Designing a minibinder for a Novosphingobium N-acetyltransferase domain

The target is an N-acetyltransferase domain-containing protein from an unclassified Novosphingobium.

Target sequence: MPSPQIIIRPAVPADAITIAAIHCESWRDAYAGLLDPAYLAGPVEADRRAVWADRFSNPSPTQTALLAETVSGDAAGFVCLFRDHDPRWGSLVDNLHVRPALRGRSIGEQLLRAAVAPLGADEAFHLWVFEANAGGVRFYQRLGGCVAGRAPDDLPAARGAPILRMVWQRAADLPSRD

Starting binder: MESEEEREEKRERIYERFVEIKEEVLEEYGGSRNLYRIADNKMYKLAKEEGLSDEEFDRLKRRVWNLFRN

Backbone model:
């Protein structure tokens, strides 16, 4: 089966609630057993809403936020990138999530490619991913990302769970699509 | 020589200085695509003057920008 058609567009302030909902749903699904279950049961929702309300109310000039929608208009996933966030590691992808029901359809790959497409070919980009999120680690490695660092996460609900810095030293290291 | 408690207090003082640097850079350079590079250079200079390791610097920087709550 071919990948479902999706439309990727710039996110607008009205999308903040939708993006926060996807973020919360993705965290509850992917990080069950990793993050504090009391946090996932409640506080995560308000925290994600506050993050996205702030990002759209006080956008960084380097911020790019994109929303993926199905052709019927249903929100499927999002990505946010901050260009040139780190002089050693380049632009930062923070965050990339696809609704759990729609994973495995290359939507995450399409979002990542769309977010990095404006970068110059020699510009680096990076992200942090939980080490225990083996599916996420494999996904980024398949797309050419390399582990370049390891640290405990500072979110209290993560209780020090290790995160990996995944780096592409050049945007061109993201392999071309077939 | 430095106790772990003294080191932790030092890191907290430096964290507060990083927050000040962030606020200053956002006010002066908030419209610039180079704002993160400018902030990072100022924070790194302070971190090295205070004798922080690169790992300590990276940890405080992640805290200041609040970017890793994914």

All structures and outcomes here come from a structural model, so they are plausible predictions that no measurement has confirmed.

Round 1 tries R37L/D58Q/L67M and gives a poorer predicted binder than the starting design, which stays as the parent. In the binder, Arg37 has no steady partner, Asp58 forms a salt bridge with target Arg165, and Leu67 rests against target His85, Leu92 and Asp94. The variant cannot be placed reliably. Losing the salt bridge may matter, but the three replacements cannot be judged separately.

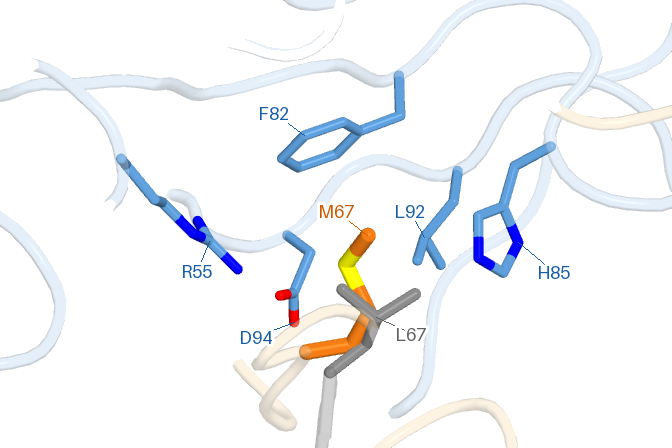
L67M, with the old side chain gray, the new one orange and target residues, including His85, Leu92 and Asp94, blue. Throughout, dashed lines are the polar contacts of just the one model drawn; only those that persist from model to model count as bonds in the text.

Round 2 makes L67I, and the result is a far better predicted binder. In the binder's C-terminal loop, isoleucine keeps leucine's contacts with target His85 and Leu92 but leaves Asp94, while binder Tyr36 loses contact with target Thr62. The beta-branched side chain may fit this patch better or restrain the loop, though the contacts alone do not explain so large a gain. This design becomes the parent.

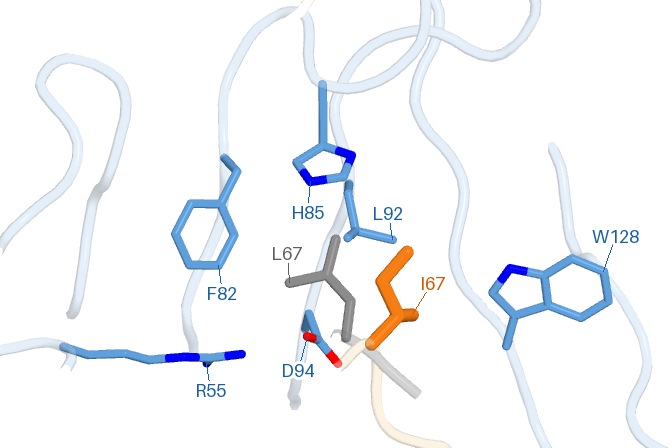
L67I among target Phe82, His85, Leu92, Asp94 and Trp128.

With K61N, round 3 yields a far poorer predicted binder. Lys61, on the binder's third helix, pairs with target Asp86, although it also lies near the positive target Arg88. Asparagine is shorter and neutral, and the variant finds no dependable pose, suggesting that the salt bridge outweighs the nearby repulsion.

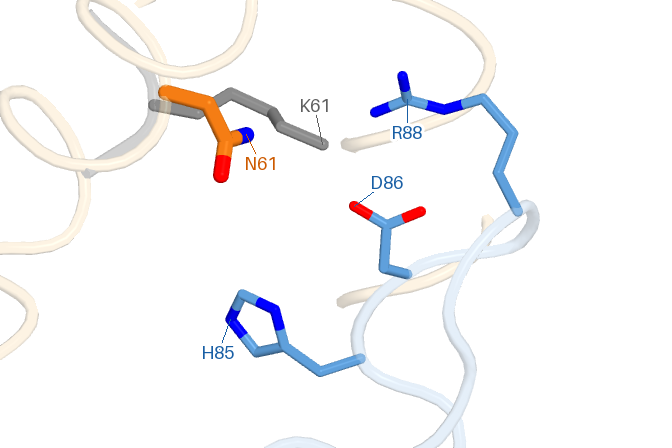
K61N beside target His85, Asp86 and Arg88.

Round 4, W65M, produces a much poorer predicted binder. Trp65, also on the binder's third helix, lies against target His85. A flexible methionine may be unable to replace that broad ring in this parent, but the variant's placement is too uncertain to tell.

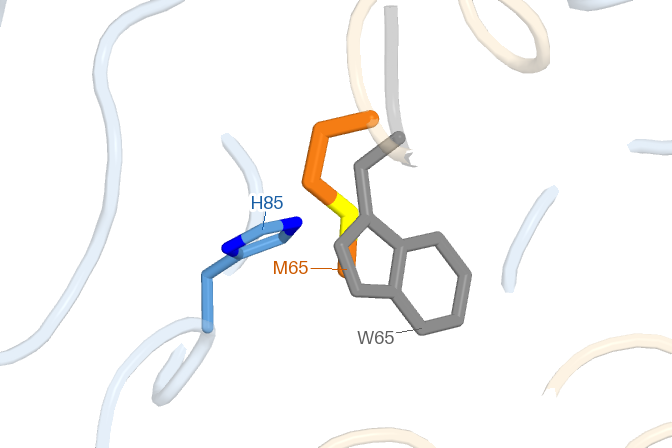
W65M near target His85, with the variant laid onto the parent's pose.

In round 5, Y36G makes the design a far poorer predicted binder. From the binder's second helix, Tyr36 hydrogen-bonds to target Ser60 and leans on target Phe82 and His85. Glycine removes both ring and hydroxyl and may loosen the helix, any of which could explain why no convincing complex emerges.

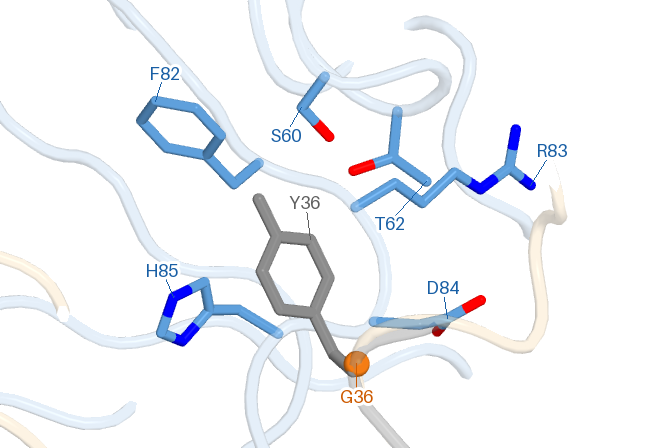
Y36G laid onto the parent's pose, near target Ser60, Phe82 and His85.

Round 6 combines L26R/W65M/F68G into a better predicted binder. On the binder's first helix, Arg26 grazes target Asp54 where leucine had no steady contact, while binder Met65 only brushes target His85. In the C-terminal loop, Gly68 gives up phenylalanine's packing against target Arg48, Val51 and Asp94, keeping the backbone hydrogen bond to Asp94 but not that to target Asn95.

Elsewhere, binder Asp40 gains a salt bridge with target Arg88, and binder Arg69 settles against target Trp27. Binder Tyr36 and Asn70 lose their hydrogen bonds to target Ser60 and Asn95, respectively, and binder Arg62 leaves target Ile163 and nears the like charge of target Arg165. Since W65M alone fares badly, its effect seems to be offset or altered by its companions. Glycine may let the loop reseat itself, but no variant isolates that. All three replacements pass into the new parent.

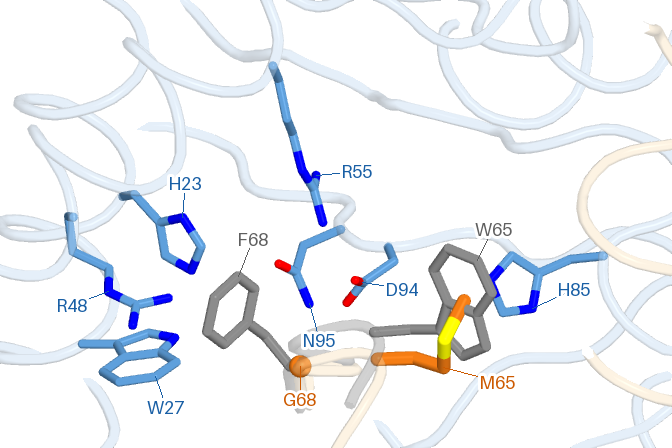
F68G and W65M, with target Trp27, Arg48, His85, Asp94 and Asn95.

Round 7 applies K61N to this parent and gives a far poorer predicted binder. Binder Lys61 still pairs with target Asp86, and with asparagine the complex is again uncertain. The charge pair appears to matter in both backgrounds.

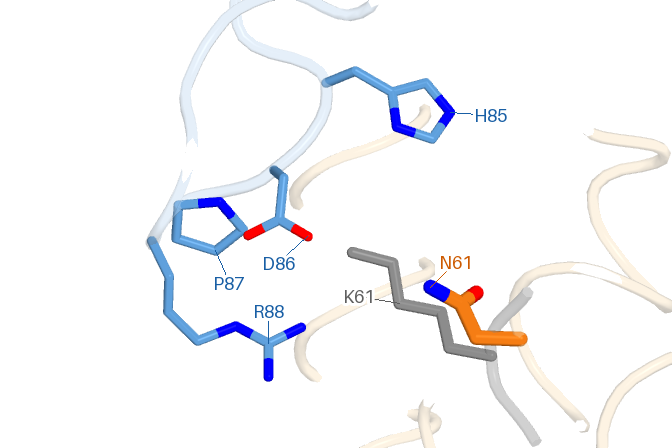
K61N next to target His85, Asp86, Pro87 and Arg88.

E55S, in round 8, leaves predicted binding about the same. Neither glutamate nor serine at this position on the binder's third helix makes steady contact with the target, which probably accounts for the tolerance. The parent keeps Glu55.

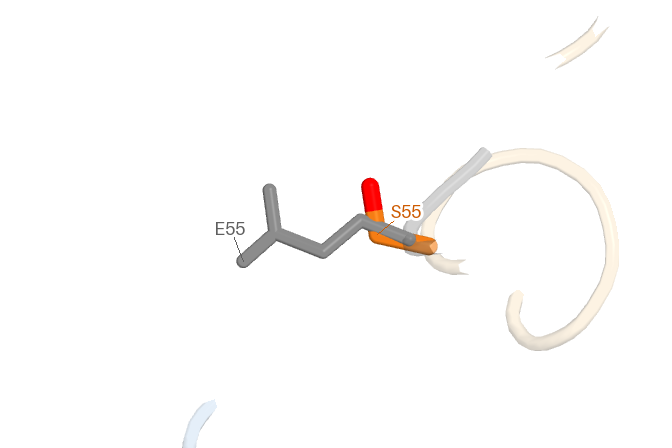
E55S, with no target residue close enough to be drawn.

Round 9 introduces G31A/R59S/K61L, a far poorer predicted binder. In the parent, loop residue Gly31 skims target Pro61, Arg59 lies along target Pro152 and forms a salt bridge with target Asp154, and Lys61 pairs with target Asp86. The variant has no reliable pose. Stripping positive charges that face acidic residues is a likely cause, though the blame cannot be apportioned.

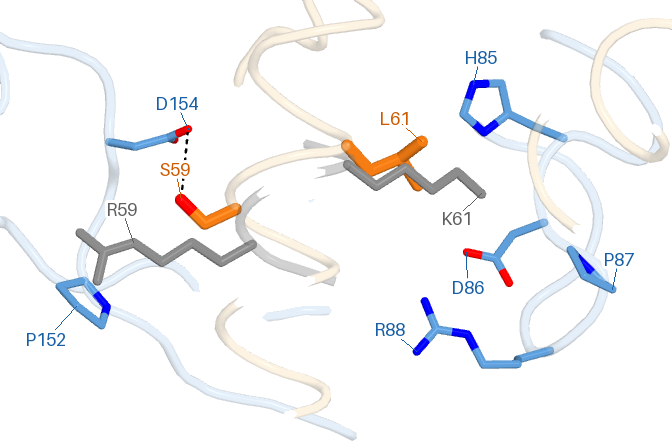
R59S and K61L, with target Asp86, Arg88, Pro152 and Asp154.

From L35Y/D40S/K61N in round 10 comes a much poorer predicted binder. On the binder's second helix, Tyr35 rests on target Pro61 where leucine only grazed target Ser60. Binder Ser40 makes glancing contact with target Asp84 through Pro87 and loses aspartate's salt bridge to target Arg88. Binder Asn61 trades the bridge to target Asp86 for a hydrogen bond to the backbone of target His85.

Binder Arg37 gains a salt bridge with target Asp84 and binder Tyr44 meets target Pro87, but binder Tyr36 and Arg59 each lose some packing. The new contacts apparently fail to make up for the old.

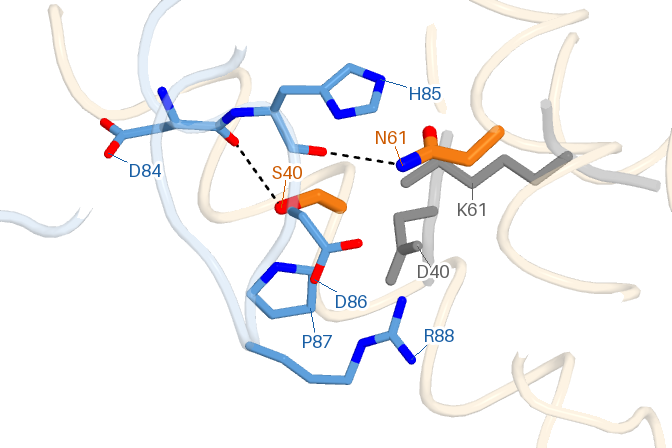
D40S and K61N along the target loop from Asp84 to Arg88.

Round 11 tests G31F, which is a far poorer predicted binder. Like glycine, phenylalanine in this binder loop hardly reaches target Pro61. Binder Arg62 and Asn70 gain hydrogen bonds to the target backbone, but the salt bridge from binder Asp40 to target Arg88 disappears. Glycine may permit a turn that positions the second helix, though the local contacts offer no explanation.

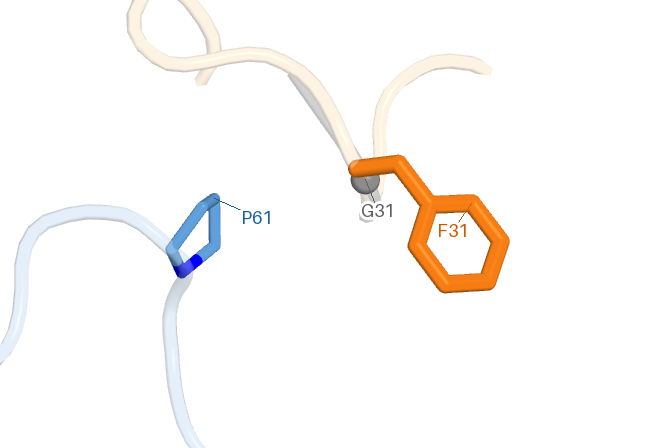
G31F beside target Pro61.

In round 12, R37K/N41R/A47V results in a far poorer predicted binder. All three positions lie on the binder's second helix. Of the old residues only Arg37 reaches the target, lightly at Pro87, and none of the new ones holds a contact. Binder Asp40 again loses target Arg88, despite new contacts for binder Arg62 and Asn70. The effect is presumably indirect, perhaps a shift of the helix.

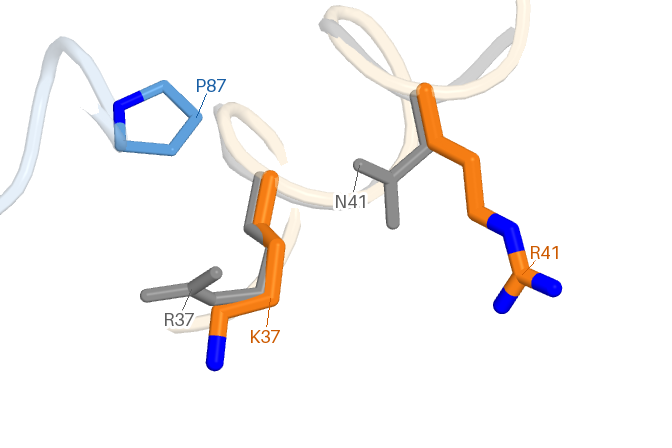
R37K and N41R near target Pro87.

R33K/F57L/N70F makes round 13 a far poorer predicted binder, with no trustworthy placement. Binder Arg33 only brushes target Pro61 and Thr62, as binder Phe57 does target Arg88. The binder's terminal Asn70 is much more engaged, lying against target Asn95 and hydrogen-bonding through its side chain to the backbone of target Leu96 and Trp128. Its own backbone bonds to target Tyr31 and Trp128. Phenylalanine is bulkier and lacks the amide, making N70F the likeliest, though unproven, cause.

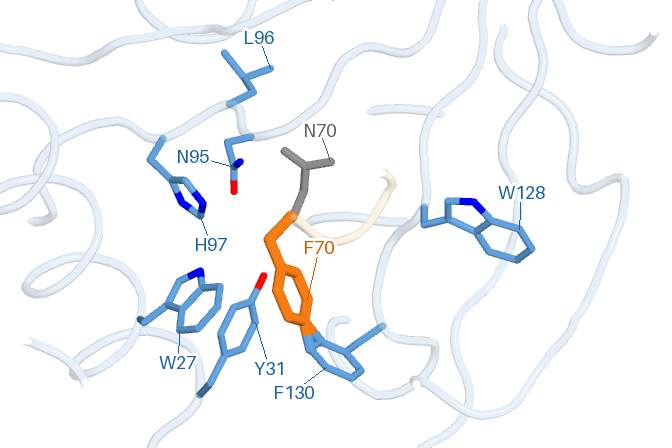
N70F among target Tyr31, Asn95, Leu96 and Trp128.

Round 14 brings Y36R and a much poorer predicted binder. The parent's Tyr36 sits against target Ser60, Phe82 and His85, whereas the arginine variant cannot be confidently positioned. With both glycine and a long, charged side chain faring badly, this patch seems to prefer an aromatic ring.

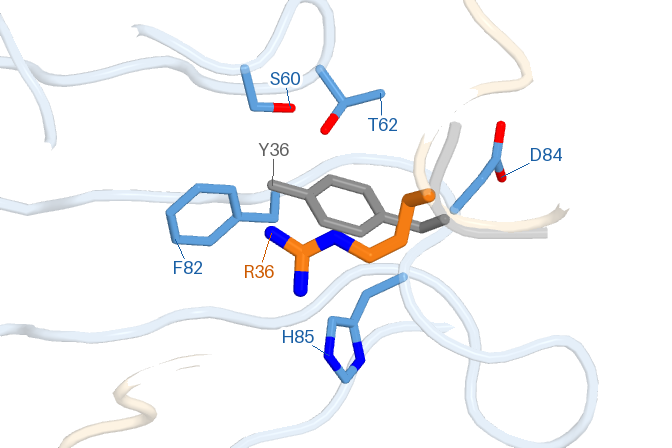
Y36R facing target Ser60, Phe82 and His85.

Round 15, F57L/D58S/N70H, gives a far poorer predicted binder whose pose is unresolved. The replacements alter the light contact of binder Phe57 with target Arg88, remove the charge that pairs binder Asp58 with target Arg165, and put a ring where binder Asn70 bonds to the target backbone. Histidine can form hydrogen bonds, but perhaps not with asparagine's geometry. F57L also appears in round 13, so it cannot be excluded as a cause.

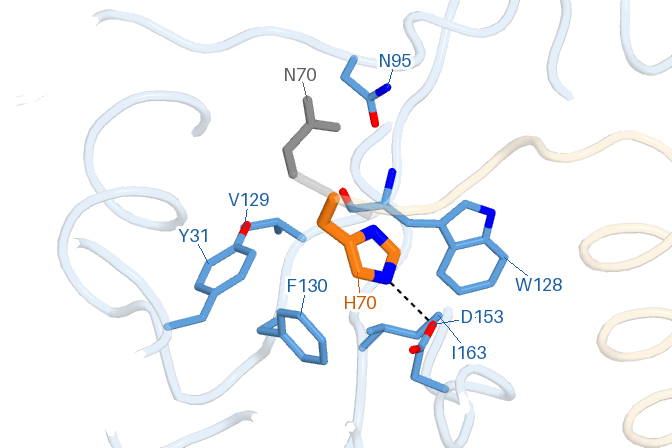
N70H with target Tyr31, Asn95, Trp128 and Phe130.

The best design overall comes from round 6. It carries L26R/W65M/L67I/F68G and is a far better predicted binder than the start, with a confidently modelled interface.

Final binder: MESEEEREEKRERIYERFVEIKEEVREEYGGSRNLYRIADNKMYKLAKEEGLSDEEFDRLKRRVMNIGRN

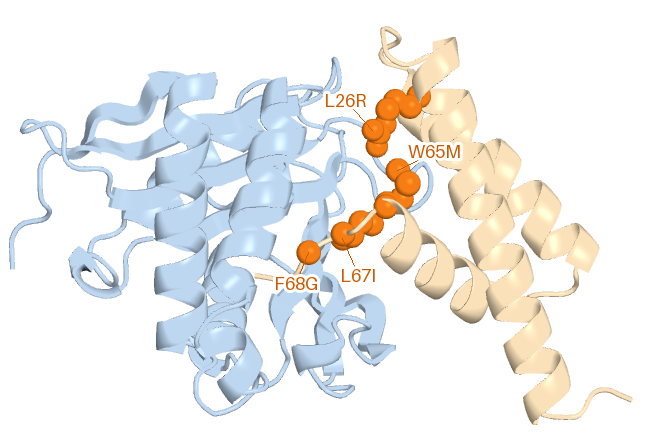
The whole final complex, with the target pale blue, the binder pale orange and side chains that differ from the start as orange spheres.

The predictions favor a binder that combines packing around target His85 with well-placed charge pairs. For packing, that means an aromatic Tyr36 against target Phe82 and His85, and a beta-branched, hydrophobic Ile67 against target His85 and Leu92. Among the charges, binder Lys61 opposite target Asp86 has the firmest support. Binder Asp40, Asp58 and Arg59 pair with target Arg88, Arg165 and Asp154, respectively, though they are only ever replaced in combination.

The favored C-terminal loop has a small Gly68 bonding through its backbone to target Asp94, a long, positive Arg69 reaching target Trp27, Phe130 and Asp153, and the compact amide of Asn70 meeting the target's strand backbones. The predictions argue against neutralizing binder Lys61, removing the ring at position 36, adding bulk at positions 31 or 70, or making W65M alone. They also urge care along the binder's second helix, where even replacements with little direct contact can together lower predicted binding.